Target, bacterial 2-amino-4-hydroxy-6-hydroxymethyldihydropteridine pyrophosphokinase: MKMKNRAILSLGSNLGDRLMNLHTAMKLLTADTGELTINSSVYETEPWGLKEQPDFLNMVVGIETELSPQQLLSEIKYIEDELLREKSIRWGSRSIDIDILFFNDLVINSDILTIPHPEIANRRFVLVPLAEIFPDLIHPVLKKPVNSLLVNCSDPSEVKLFEQQKIIV

Starting binder, a nanobody: QVQLVESGGGLVQPGGSLRLSCVASGFTVSNYLMNWFRQAPGKEREFVAGVLFLADLIYYADSVKGRFTVSRDDAKNTVYLQMNSLKPEDTGVYYCKRNPNVKNPELWGQGTQVTVSS

The site spans target helices (around V128, E132 and V151), strands (Y43, L161) and loops (F134 to D136, Q164). The binder meets it with all three CDR loops and a little framework. Numbering is sequential along each chain, not an antibody scheme. Every structure and binding effect here is computed, not measured. Each trial mutates the best binder so far, the incumbent, and is judged against it.

If P100G is engineered into the starting binder, the target is predicted to find it a looser partner. The CDR3 proline rests against target Q165. Glycine may leave the loop too flexible, but the variant's pose is too uncertain to tell. The proline stays.

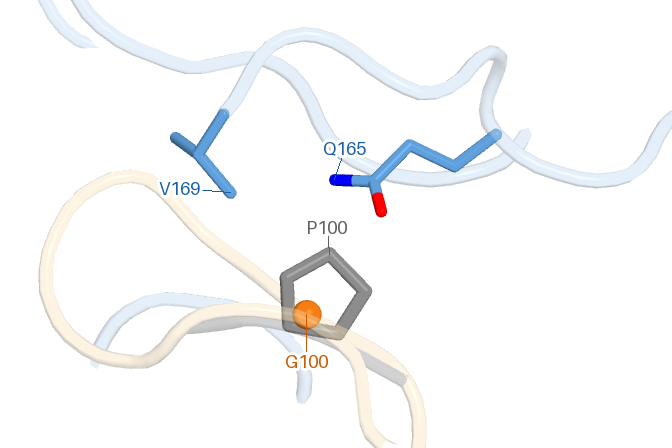
P100G, laid onto the earlier pose near target Q165 and V169, with the old side chain gray, the new one orange and target residues blue. Only one of the repeated predictions is pictured each time, with dashes for its possible hydrogen bonds; the text follows the consensus of the predictions, so the two can differ.

V102W leaves the nanobody a much stronger predicted binder. The CDR3 valine touches target F134 and makes a backbone-to-backbone hydrogen bond with I133. Tryptophan keeps both, packs against target R6, I133, D136 and L137, and hydrogen-bonds to D136. Its broad ring, with an NH to donate, seems to suit this mix of nonpolar and charged surface. This variant becomes the incumbent.

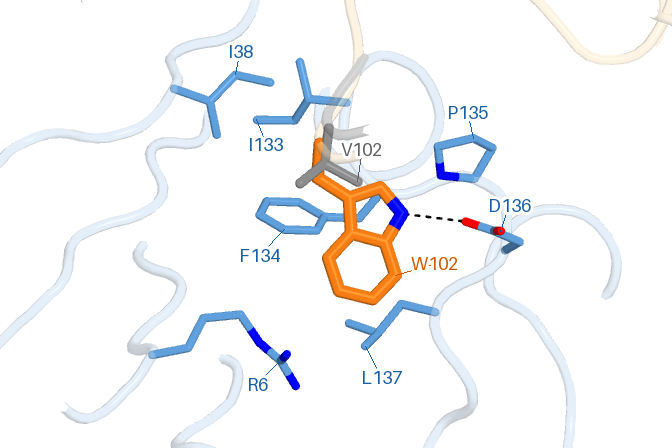
V102W beside target R6, I38 and I133 to L137.

K97R appears, in the model, to have little effect on binding. The CDR3 lysine only grazes target Q164, and arginine grazes Q164 and Q165. Binder L57 and Y59 lose touch with target V128 and K160, respectively, at no evident net cost. The incumbent stands.

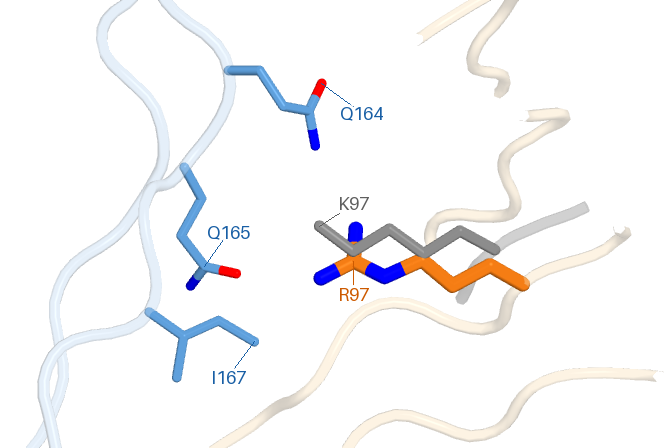
K97R near target Q164, Q165 and I167.

The next trial evaluates N35Y with P100R, and the result is predicted to bind far more loosely than the incumbent. In CDR1, tyrosine trades the asparagine's hydrogen bond to target Q164 for one to S41. In CDR3, arginine lies against target Q165, whereas the proline now packs on I167. Extra bulk or lost loop rigidity could be responsible, and neither mutation is kept.

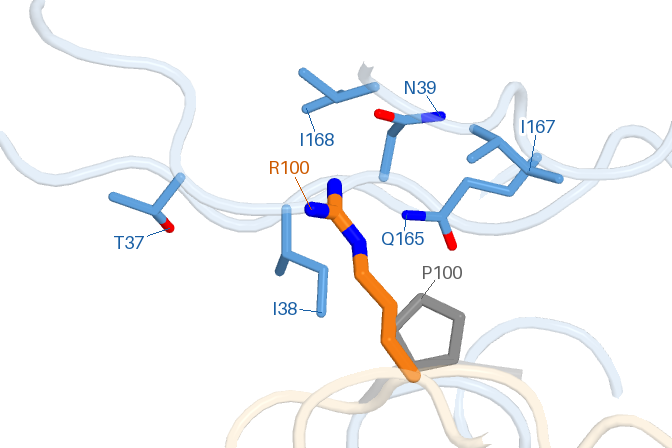
P100R among target T37 to N39, Q165, I167 and I168.

There is reason to expect that L57I with Y59S makes binding stronger. Both sit in CDR2. Isoleucine keeps the leucine's contact with target V128 and adds V159. Serine keeps the tyrosine's contact with target L161, gives up K160, and gains a hydrogen bond to the L161 backbone. Either the nonpolar fit or the new bond could explain the gain, and both mutations are carried forward.

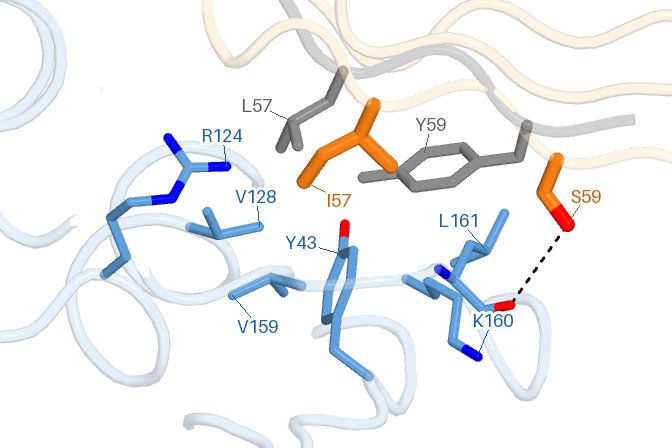
L57I and Y59S with target Y43, R124, V128 and V159 to L161.

Here is the prediction for L54S: binding is down. The CDR2 leucine packs against target N147 and V151, while serine merely brushes these and L150. It is probably too short and polar to cover this helical surface. Binder N99 also loses its hydrogen bond to target Q164, and added packing by binder I57 and W102 does not compensate. The leucine stays.

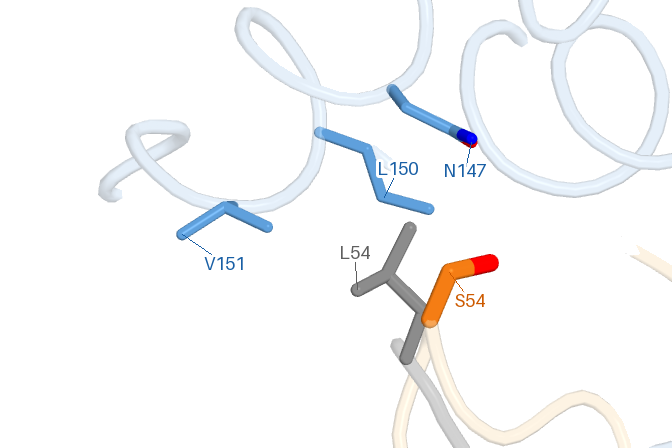
L54S facing target N147, L150 and V151.

If G50S and I57M go into CDR2, the target should find the binder an essentially unchanged partner. Position 50 hardly reaches target L161 and Q164 with either residue. Methionine leaves the isoleucine's partners, target V128 and V159, for Y43 and K160, perhaps swapping one patch for another of similar worth. Neither mutation is adopted.

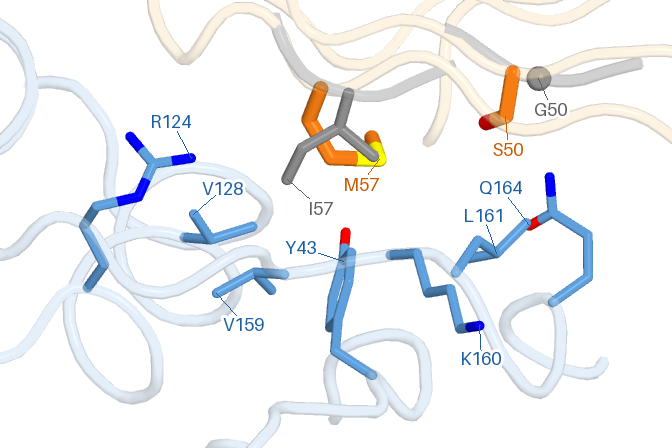
G50S and I57M near target Y43, V128, V159 to L161 and Q164.

L54Y with S59T leaves the nanobody a weaker binder, by prediction. Tyrosine keeps the leucine's contacts with target N147 and V151, packs on A131 and hydrogen-bonds to its backbone. Threonine reproduces the serine's packing and backbone bond at target L161. These contacts do not explain the decline, and the incumbent stands.

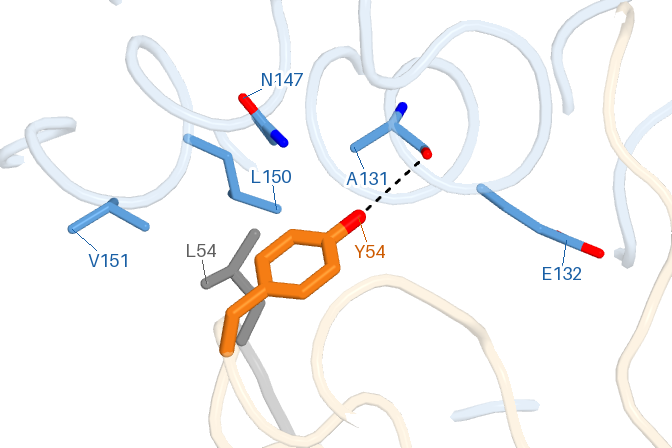
L54Y beside target A131, E132, N147, L150 and V151.

N99L with K103N appears to impair predicted binding severely. In CDR3, N99 hydrogen-bonds to target E132 and Q164, and K103 forms a salt bridge with target D136. Leucine cannot make such bonds and simply rests on target Q165, while the shorter, uncharged N103 finds no lasting partner. Binder W102 also trades target D136 and L137 for T37, I38 and G62. Losing the loop's polar anchors is a plausible cause, and both mutations are dropped.

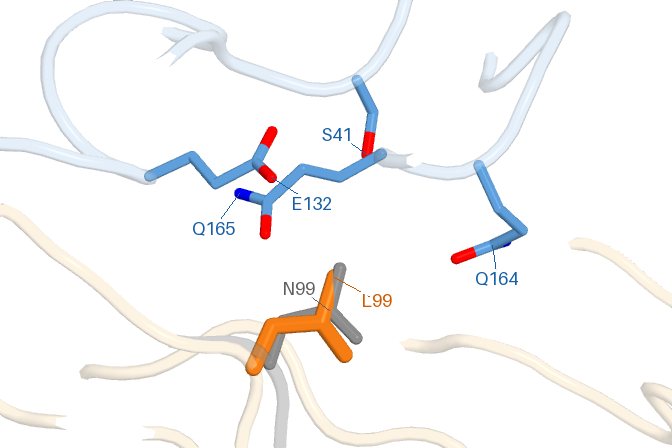
N99L near target S41, E132, Q164 and Q165.

N31D and W102F are evaluated together, and the modelled binder is far looser than the incumbent. Position 31, in CDR1, only skims target N147 before and after. Phenylalanine at 102 retains target R6, F134 and the backbone bond to I133, but loses L137 and D136, including the hydrogen bond. The smaller ring, which has no donor, is the likelier cause, though the added negative charge is not tested alone. Neither is kept.

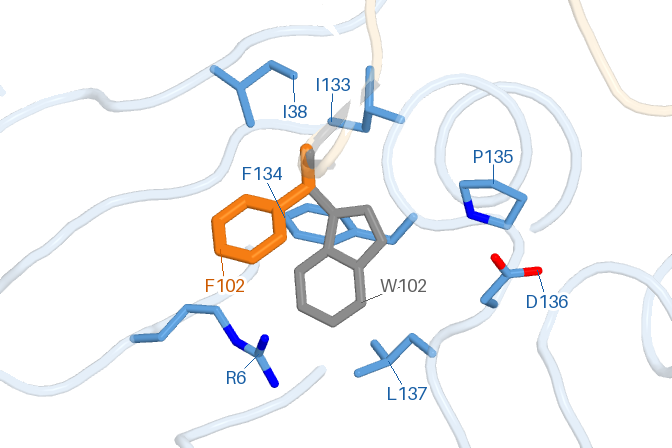
W102F beside target R6, I38 and I133 to L137.

There is reason to expect that L33T with L54Y makes binding neither stronger nor weaker. The pose shifts. In CDR1, threonine reduces the leucine's packing on target E132 to a graze. Tyrosine leaves target N147 and V151 to pack on V128 and L150 and hydrogen-bond to R124. Binder L52 and F53 gain contacts, while F47 and A55 lose some. The effect of tyrosine at 54 may therefore depend on the accompanying mutation and the pose. The incumbent is unchanged.

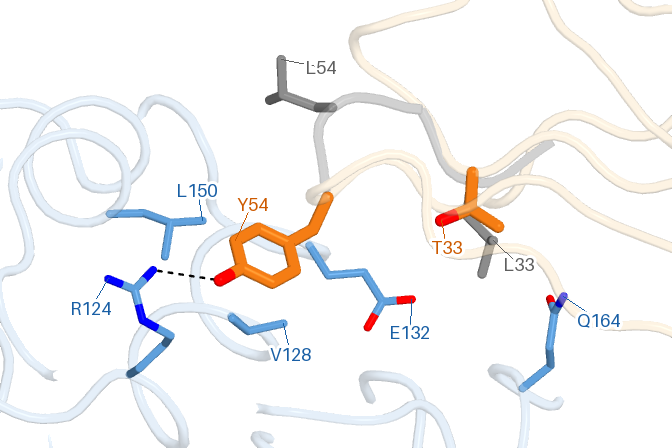
L33T and L54Y near target R124, V128, E132, L150 and Q164, with the old binder laid onto the new pose.

Here is the computed call for L52F with S59R: binding is up. In CDR2, L52 scarcely reaches target V128, whereas phenylalanine lies across V128, A131 and E132. Arginine preserves the serine's packing and backbone bond at target L161. Nearby contacts rearrange, with binder L33 reaching target L161 and I57 reaching Y43. The ring probably fills spare room against the helix, though the pair shares the credit. Both join the incumbent.

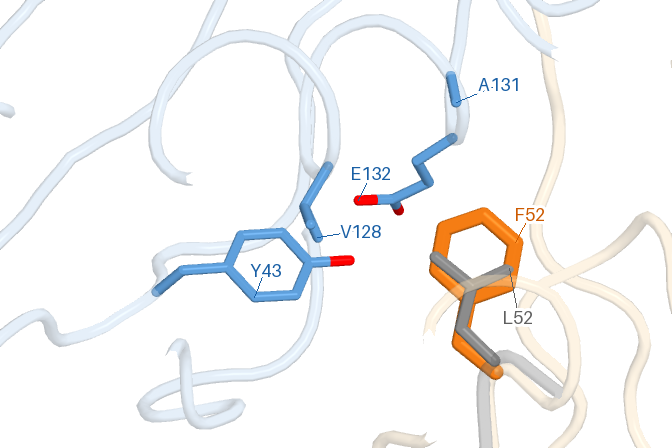
L52F with target Y43, V128, A131 and E132.

If L33P and A55G are built into this binder, the target is expected to find it a far looser partner. Proline keeps the leucine's contact with target E132 but loses L161. In CDR2, A55 packs on target V128 and hydrogen-bonds through its backbone to R124, while glycine holds neither. Binder L54 and I57 shed contacts too, although binder D56 gains a salt bridge to target R124. Both mutations alter backbone freedom and may unsettle the loops. They are discarded.

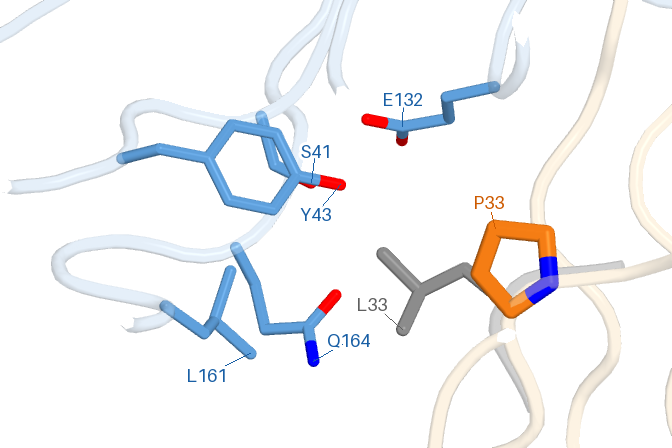
L33P near target S41, Y43, E132, L161 and Q164.

I57F with W102D leaves the nanobody a much weaker predicted binder. Phenylalanine keeps the isoleucine's contacts with target Y43 and L161 but misses V128 and V159. Aspartate at 102 holds target I133 and F134, yet loses R6, D136 and L137, and binder K103 loses its salt bridge. A small acid near target D136 plausibly costs packing and adds repulsion, though F57 may contribute. The incumbent stands.

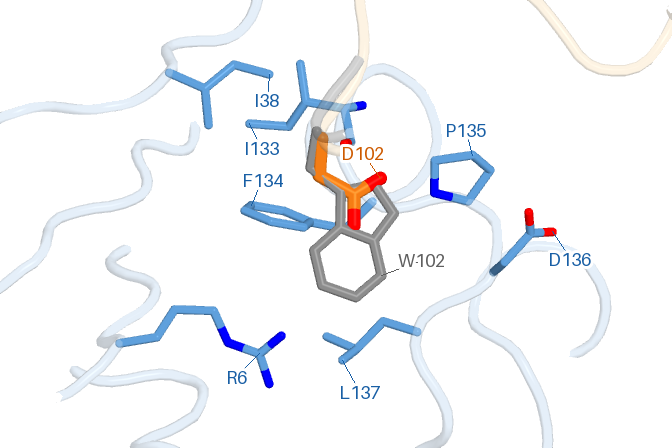
W102D beside target R6, I38 and I133 to L137.

N99H with N101F appears to impair binding heavily in the model. Histidine keeps the hydrogen bonds to target E132 and Q164 and adds one to the Q165 backbone. Phenylalanine, like N101, packs on target I133 and P135. These local contacts do not account for the drop, but binder W102 loses target R6 and its bond to D136, hinting that the added bulk displaces CDR3. Neither mutation is retained.

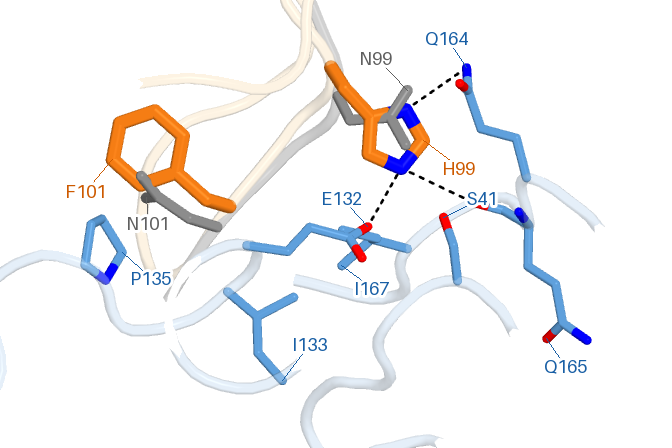
N99H and N101F among target S41, E132, I133, P135, Q164, Q165 and I167.

Under evaluation next is N99R with N101M, and the result is predicted to be far looser than the incumbent. Arginine forms a salt bridge with target E132, bonds to the N39 backbone and reaches V169, but gives up Q164. Methionine keeps the contacts with target I133 and P135. The pose shifts, and binder W102 parts from target D136. Larger side chains may again be moving the loop, so both asparagines stay.

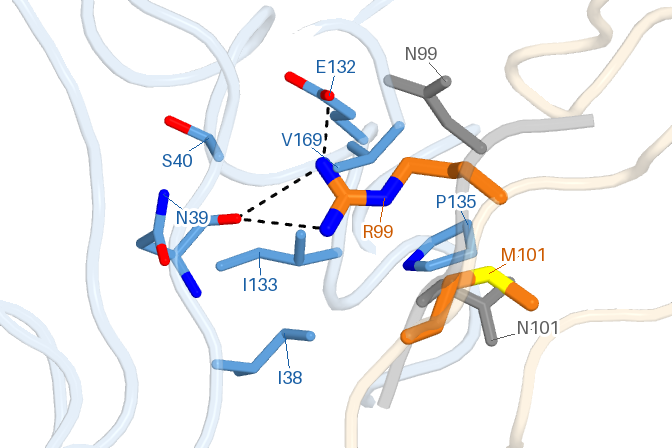
N99R and N101M among target I38 to S40, E132, I133, P135 and V169.

The best design overall carries L52F, L57I, Y59R (by way of serine) and V102W. Its modelled interface is confident, and it is predicted to bind far better than the starting nanobody: QVQLVESGGGLVQPGGSLRLSCVASGFTVSNYLMNWFRQAPGKEREFVAGVFFLADIIRYADSVKGRFTVSRDDAKNTVYLQMNSLKPEDTGVYYCKRNPNWKNPELWGQGTQVTVSS

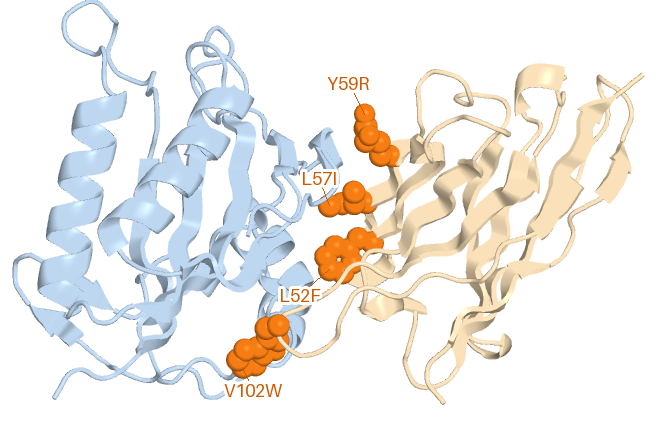
The final complex, with the target pale blue, the binder pale orange and side chains that differ from the start as orange spheres.

For this target, the predictions most clearly favor tryptophan at binder position 102, covering target R6 and the I133 to L137 stretch and hydrogen-bonding to D136. Around it they favor keeping the binder's CDR3 intact: a compact polar N99 for target E132 and Q164, a rigid P100, a small N101, and a positive K103 opposite target D136.

In CDR2 they favor nonpolar side chains: binder F52 on target V128 and A131, L54 near V151, A55 beside V128, and I57 between V128 and V159. At binder position 59, both improved designs bond to the target's L161 backbone, through serine or arginine. In CDR1, the best design keeps binder L33 against target E132 and L161, and N35 bonded to target Q164.

The predictions disfavor serine at binder position 54 and, less certainly, glycine at 100. With the caution that these changes come only in pairs, they also disfavor smaller or acidic residues at 102, bulkier ones at 35, 99 and 101, loss of the charge at 103, and proline at 33 with glycine at 55. A new hydrogen bond or salt bridge is no assurance of better predicted binding, especially when binder W102 loses its hold on target D136.